Scientist: What surface does this nanobody cover on its target, a helix-turn-helix protein from Rhodospirillales? Here are the sequences.

Target: MAYKKKPNPQPIQAAEPISRLLTPEEAGQLMGVAAQTLAHWRNRGCGPRYLTLTARCIRYDEAVLRAWLDSRIRASTAENEE

Starting nanobody: QVQLQESGGGLVQAGGSLRLSCVASGRTPSTYLDVWFRQAPGKERKFVAAIVNLIELYAESVKGRFTISRDNAKNTVHLQMNSLKPEDTAVYYCHSLDFNTDKHYWGKGTQVTVSS

A model of the two together, with the target as the first chain:
Amino acid sequence: MAYKKKPNPQPIQAAEPISRLLTPEEAGQLMGVAAQTLAHWRNRGCGPRYLTLTARCIRYDEAVLRAWLDSRIRASTAENEE
Amino acid sequence: QVQLQESGGGLVQAGGSLRLSCVASGRTPSTYLDVWFRQAPGKERKFVAAIVNLIELYAESVKGRFTISRDNAKNTVHLQMNSLKPEDTAVYYCHSLDFNTDKHYWGKGTQVTVSS
């Protein structure tokens, strides 16, 4: 799903935040890791999810990056189920 | 090796402010995901805020009231807590994840008590 909530036609409201697609270099700048580190994670099947727009065009959705960070935070504390 | 020490907790009236600090020592050059968690009596430890380089994340319950920041020169992470409510009462823990080694580090915690 693309958004937090299903868009519903609404009378005059601020537009929903548009998720930004980032190059590996841009994503790396945000997270403080090298683009090559992101590539290593892609090859190992870990790290943030990404889009392959063409055979050589990798992009990261900023919202997905943030969700991945959230998942790492949750993994830092054992998930407690009753 | 890596050690985290929290400070700045205490007793404060509702509506007040506190600033927590977490000083890290023994860090190697790396990328750290630094996180504040809190644990209220009888409850599970919960996420409050996190920072990695340019990205800040907040629990919904603290957005607009708490601000996380990092002073790289001093290896210190701060949590500015404004408009405190009694439900913010908890032990606050500093946590750091090293992205290069996948190692996790925890501080001892600092008590924050917000009276009505």

Colleague: A largely helical patch. Target L30, M31, W41, W68, L69 and I73 offer hydrophobic surface, flanked by R66, R72 and S76, with exposed backbone from Q29 to G32. Numbering is sequential along each chain rather than by an antibody scheme. All structures and binding outcomes here are computed, not measured.

Scientist: How does a trial of A50P in the binder rank against the incumbent, our best design so far?

Colleague: Far below it in predicted binding. A50 in CDR2 rests against target I73, and with proline no reliable complex emerges. Proline may distort the strand here.

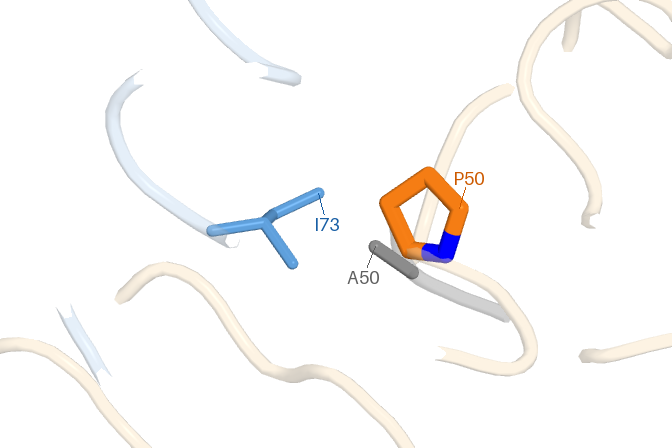
A50P near target I73, overlaid on the earlier pose, with the old side chain gray, the new one orange and target residues blue. These views use one predicted model apiece and draw its polar contacts as dashes; some don't hold up in repeat predictions, and the text doesn't count them.

Scientist: Is V35F an improvement or a regression?

Colleague: A large predicted regression. Binder V35, at the end of CDR1, also meets target I73. The variant has no dependable placement, perhaps because the ring needs too much room.

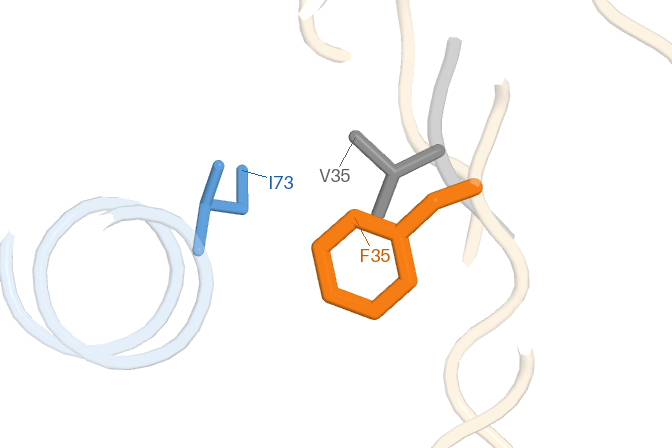
V35F beside target I73.

Scientist: Does E56T make a better or a worse binder?

Colleague: A better one, as modelled, so it becomes the incumbent. This CDR2 residue hydrogen-bonds to target R66 through its backbone both before and after, so the contacts don't explain the gain.

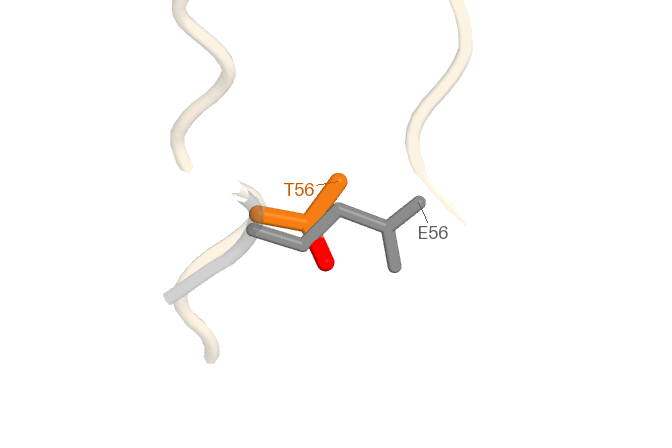
E56T, with no target residue close enough to draw.

Scientist: Does L57I enhance affinity?

Colleague: No, predicted affinity is diminished. Binder L57 in CDR2 lies against target R66 and L69, while isoleucine keeps only L69. Branching nearer the backbone seems to cost it the reach to the arginine.

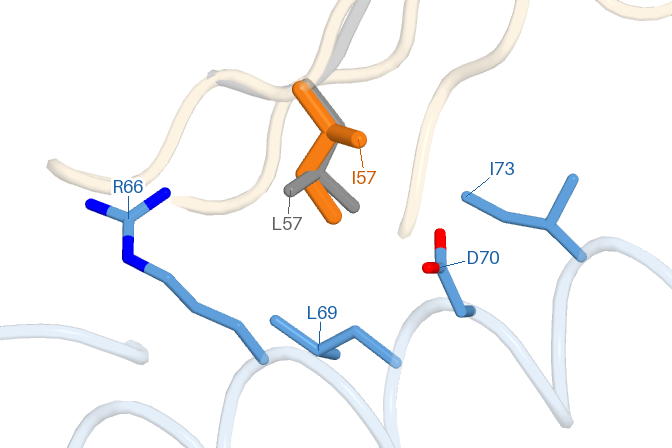
L57I with target R66, L69, D70 and I73.

Scientist: How does binding shift with T31I+V35I+T56E+D102P?

Colleague: Sharply downward in the prediction, with no trustworthy arrangement. The set removes binder T31's hydrogen bond to the target G32 backbone and D102's salt bridge from CDR3 to target R72. It also enlarges V35 and undoes E56T, so blame can't be assigned.

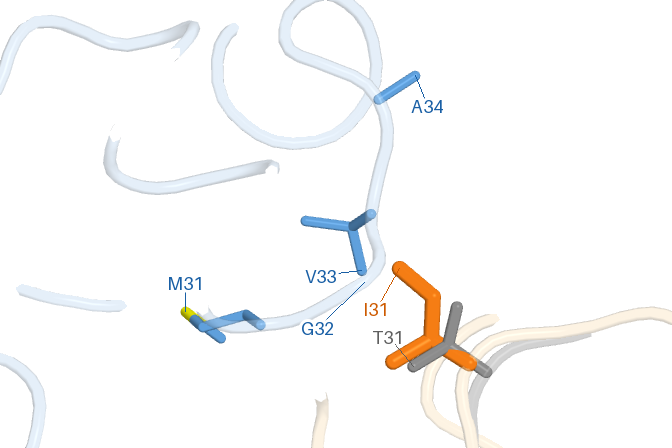
T31I overlaid on the earlier pose, near target M31, G32, V33 and A34.

Scientist: Would you rate V52L+L57D+H95Y+H104D positive, negative or null for affinity?

Colleague: Strongly negative, by prediction, and the docking is uncertain. Binder V52 and L57 cover target L69, while H95 and H104 in CDR3 meet target S76. A charge against L69 could be costly, but no substitution is isolated.

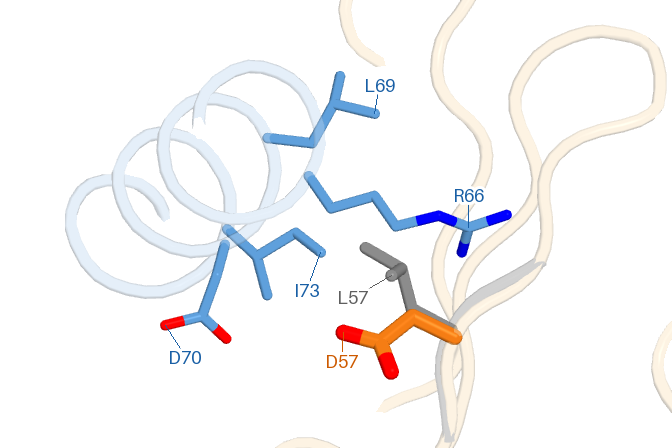
L57D overlaid on the earlier pose, with target R66, L69, D70 and I73.

Scientist: Where does T31P rank?

Colleague: Below the incumbent in computed binding. Proline in CDR1 still touches target V33 but gives up threonine's packing and hydrogen bond at G32. Target M31 also loses binder F99 while gaining V52. In this design, the losses apparently outweigh the gain.

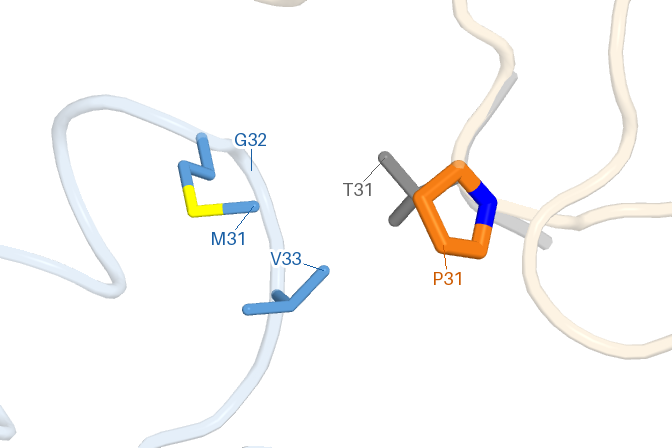
T31P beside target M31, G32 and V33.

Scientist: Is V35W+L54H+I55F+D102Q a step forward or back?

Colleague: A long step back, as predicted, with no settled binding mode. Binder L54 and I55 in CDR2 nestle against target L30, and L54 pairs with its backbone. Rings there or at 35 may crowd the interface, and glutamine can't keep the R72 salt bridge. Any of these could contribute.

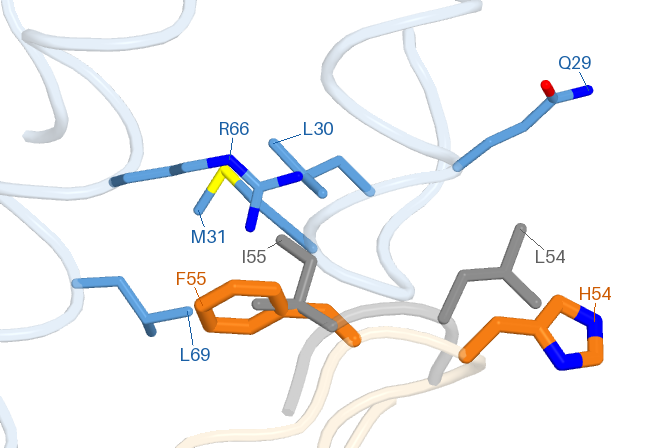
I55F and L54H with target Q29, L30, M31, R66 and L69.

Scientist: Is the binder better or worse with I55A?

Colleague: It is expected to be much worse. Binder I55 spans target L30, R66 and L69, and the alanine variant can't be placed reliably. A methyl group probably leaves that hydrophobic space unfilled.

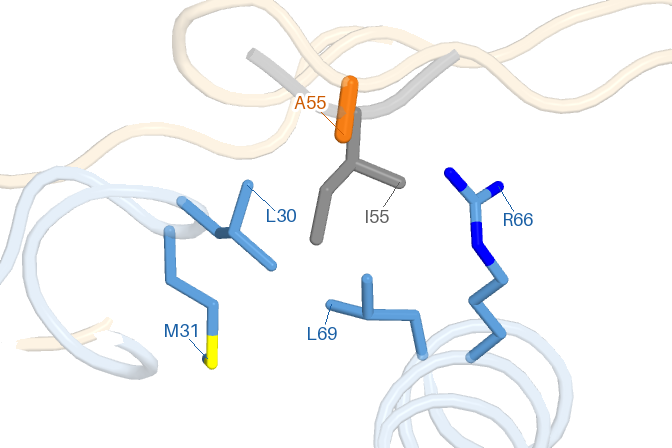
I55A overlaid on the earlier pose, among target L30, M31, R66 and L69.

Scientist: Is affinity enhanced by L57A?

Colleague: No, it is predicted to fall steeply, and no convincing complex forms. Together with L57I, this suggests that covering target R66 and L69 takes both leucine's size and its shape.

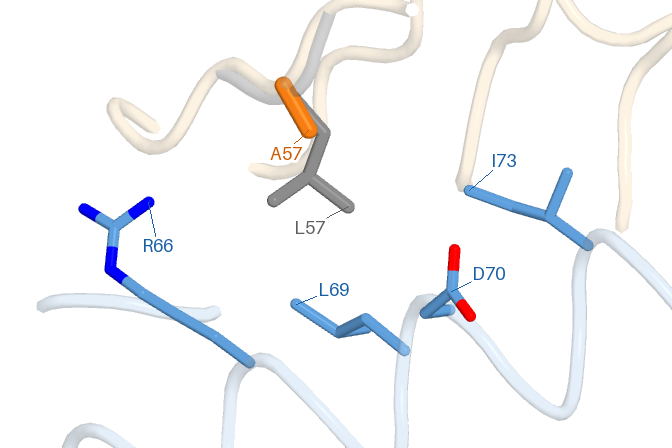
L57A overlaid on the earlier pose, facing target R66, L69, D70 and I73.

Scientist: Which way does A50V move binding?

Colleague: Far downward in the model, leaving the pose in doubt. Valine and proline are both bulkier than alanine, so I infer that this position beside target I73 has little spare room.

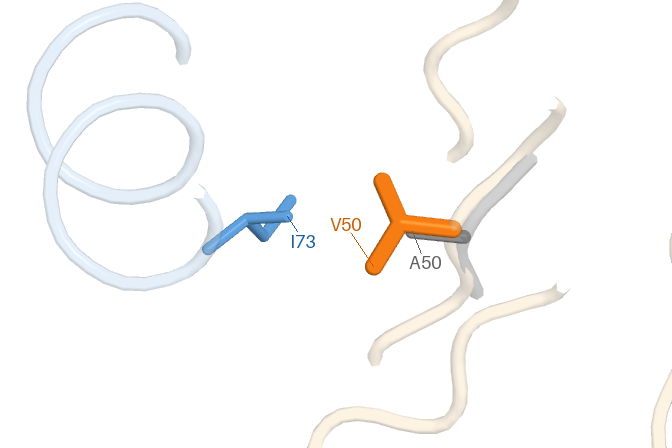
A50V next to target I73.

Scientist: What is your rating for L97W?

Colleague: Strongly negative for predicted affinity. Tryptophan in CDR3 lies against target R72 as leucine does, but binder F99 loses target W68 and L69, and binder A50 loses I73. The large ring seems to push its neighbours off the helix.

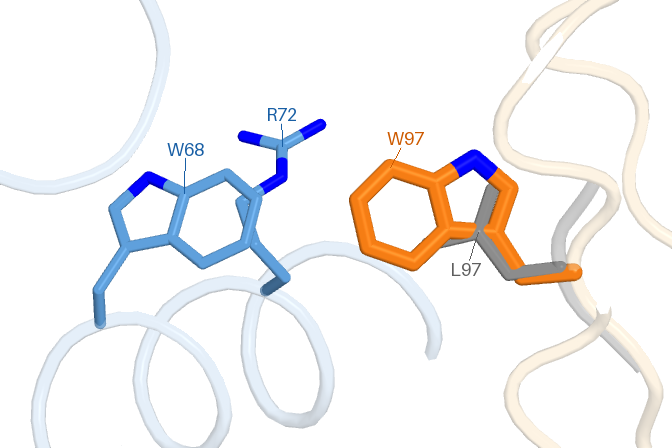
L97W with target W68 and R72.

Scientist: How does L33E+V35L+T56I+L97N compare with the incumbent?

Colleague: Far below it in modelled binding, without a credible pose. Binder L33 in CDR1 only grazes target L69, R72 and I73, V35 meets I73, T56 bonds to R66, and L97 meets R72. Polar groups at 33 and 97 may suit this oily patch poorly, though their effects can't be separated from the rest.

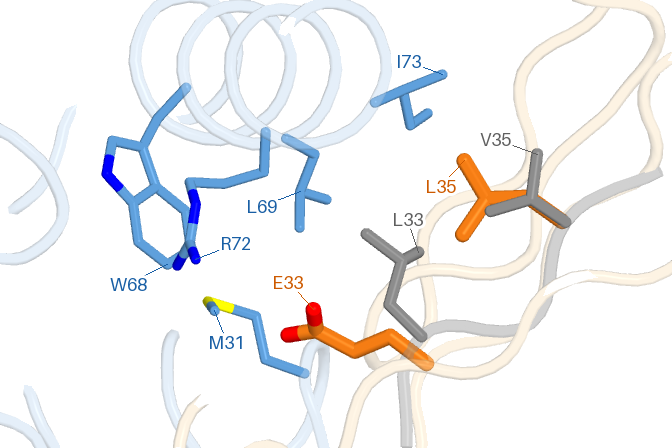
L33E and V35L overlaid on the earlier pose, with target M31, W68, L69, R72 and I73.

Scientist: Does V52P+T56N+L57K+H104D improve things or set them back?

Colleague: The prediction is a large setback, with the binder's position unresolved. Lysine brings positive charge near target R66, proline may strain CDR2 beside target L69, and binder H104's hydrogen bond to S76 is put at risk. The cause remains open.

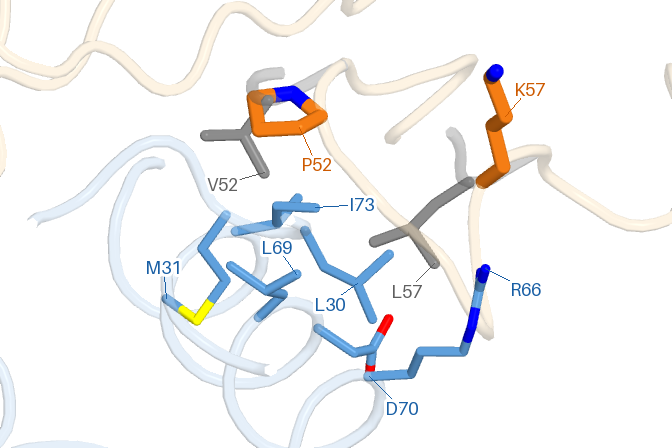
V52P and L57K overlaid on the earlier pose, with target L30, M31, R66, L69, D70 and I73.

Scientist: Does V52A+F99L+N100D+H104N give a better or a worse binder?

Colleague: A better one by prediction, and all of it carries forward. In CDR3, N100 has no steady partner, whereas D100 hydrogen-bonds to target W41 and forms a salt bridge with R44. L99 keeps target W41 and W68, trading M31 and L69 for R72. A52 still meets L69, while N104 gives up histidine's bond to S76 and only brushes the target.

Elsewhere, binder L33 settles onto L69 and I73, and L97 reaches S76. Binder T31, A50 and H95 lose their packing against G32, I73 and S76, respectively. The new charge pair is an appealing explanation, but the credit belongs to the set.

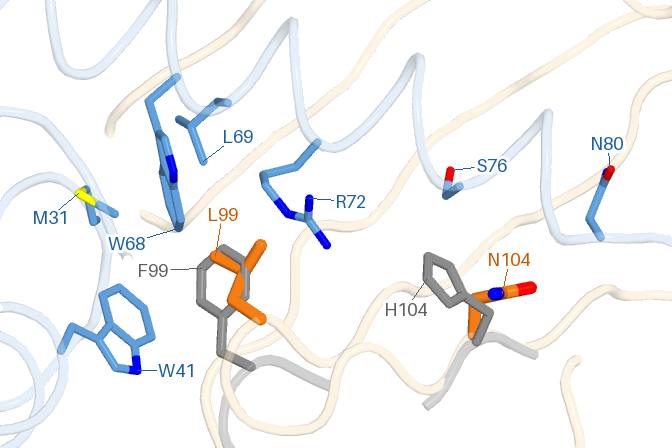
F99L and H104N with target M31, W41, W68, L69, R72, S76 and N80.

Scientist: Does N104I raise affinity?

Colleague: No, predicted affinity is comparable, so the incumbent stays. Isoleucine leans on target S76, which asparagine only skims, but binder L97 loses its own S76 contact. The two effects may cancel.

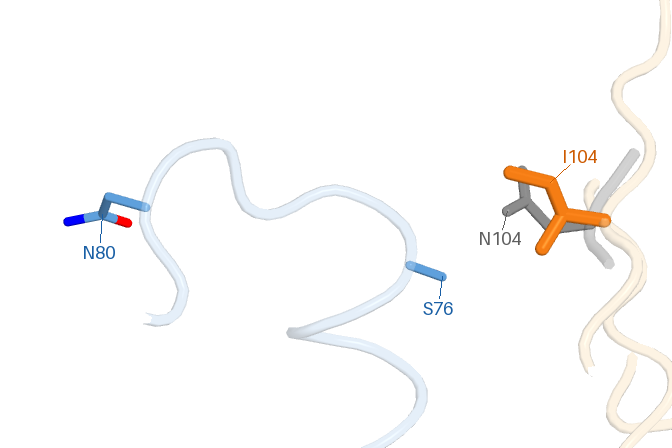
N104I near target S76 and N80.

Scientist: What shift comes with L33R+N53K+L57T+L97Y?

Colleague: A steep downward one in computed binding, with no believable complex. The set alters binder N53, which hydrogen-bonds from CDR2 to the target Q29 backbone, and the leucines covering target L69, I73 and R72. Added positive charge near the target's arginines may also hurt, but I can't single out a cause.

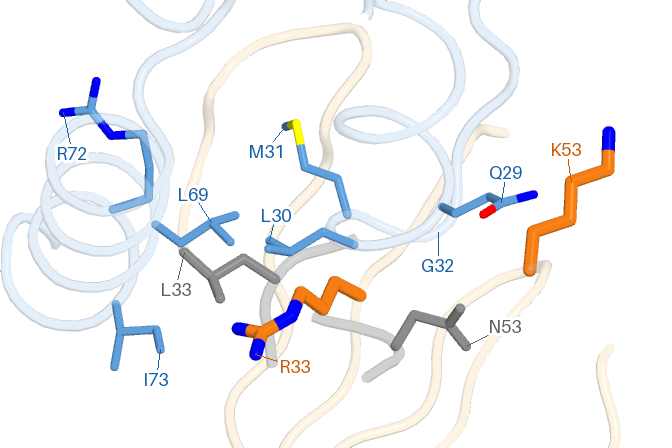
L33R and N53K with target Q29, L30, M31, G32, L69, R72 and I73.

Scientist: And T31P on the present incumbent: positive, negative or null?

Colleague: Most likely positive for predicted affinity, so it is kept. Proline again touches target V33 and gives up the G32 hydrogen bond, while binder A52 gains target M31 and L99 gains L69. This incumbent already lacks the G32 packing and the M31 contact from position 99 that proline cost earlier, which may explain the reversal.

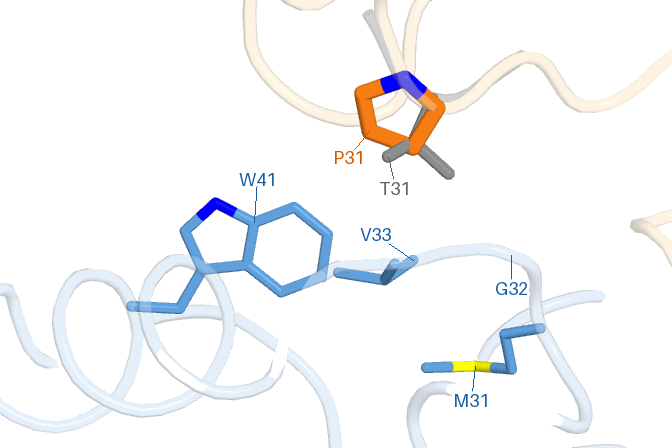
T31P with target M31, G32, V33 and W41.

Scientist: Which design is best overall?

Colleague: The one carrying T31P+V52A+E56T+F99L+N100D+H104N. Its predicted binding is far better than the starting nanobody's, and its interface is modelled with confidence.

Its sequence: QVQLQESGGGLVQAGGSLRLSCVASGRTPSPYLDVWFRQAPGKERKFVAAIANLITLYAESVKGRFTISRDNAKNTVHLQMNSLKPEDTAVYYCHSLDLDTDKNYWGKGTQVTVSS

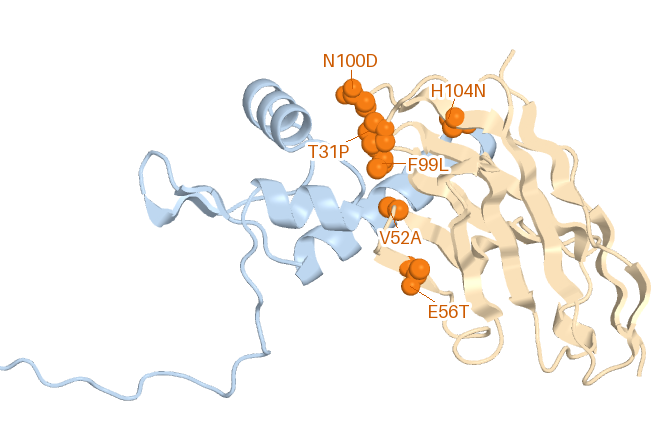
The whole final complex, with the target pale blue, the binder pale orange and side chains that differ from the start as orange spheres.

Scientist: So what does this target want from a binder?

Colleague: The predictions favor closely fitted hydrophobic side chains over target L30, L69 and I73. Binder I55 and L57 have the clearest support, with L33, V35 and framework F37 and F47 completing the cover. Binder N53, L54 and I55 hydrogen-bond to the target backbone at Q29 and L30, and threonine is preferred over glutamate at 56.

In CDR3, the favored design sets leucines at 97 and 99 against target R72 and the tryptophans, with D100 and D102 pairing with target R44 and R72. A52, L99 and D100 are supported only as part of a set. Position 104 accepts asparagine or isoleucine, and proline at 31 helps only in the later context.

The predictions argue against extra bulk at binder 50, large rings at 35 or 97, trimming 55 or 57 to alanine, and branching 57 near the backbone. Charges on the hydrophobic core also look unfavorable, though that evidence comes only from combined substitutions.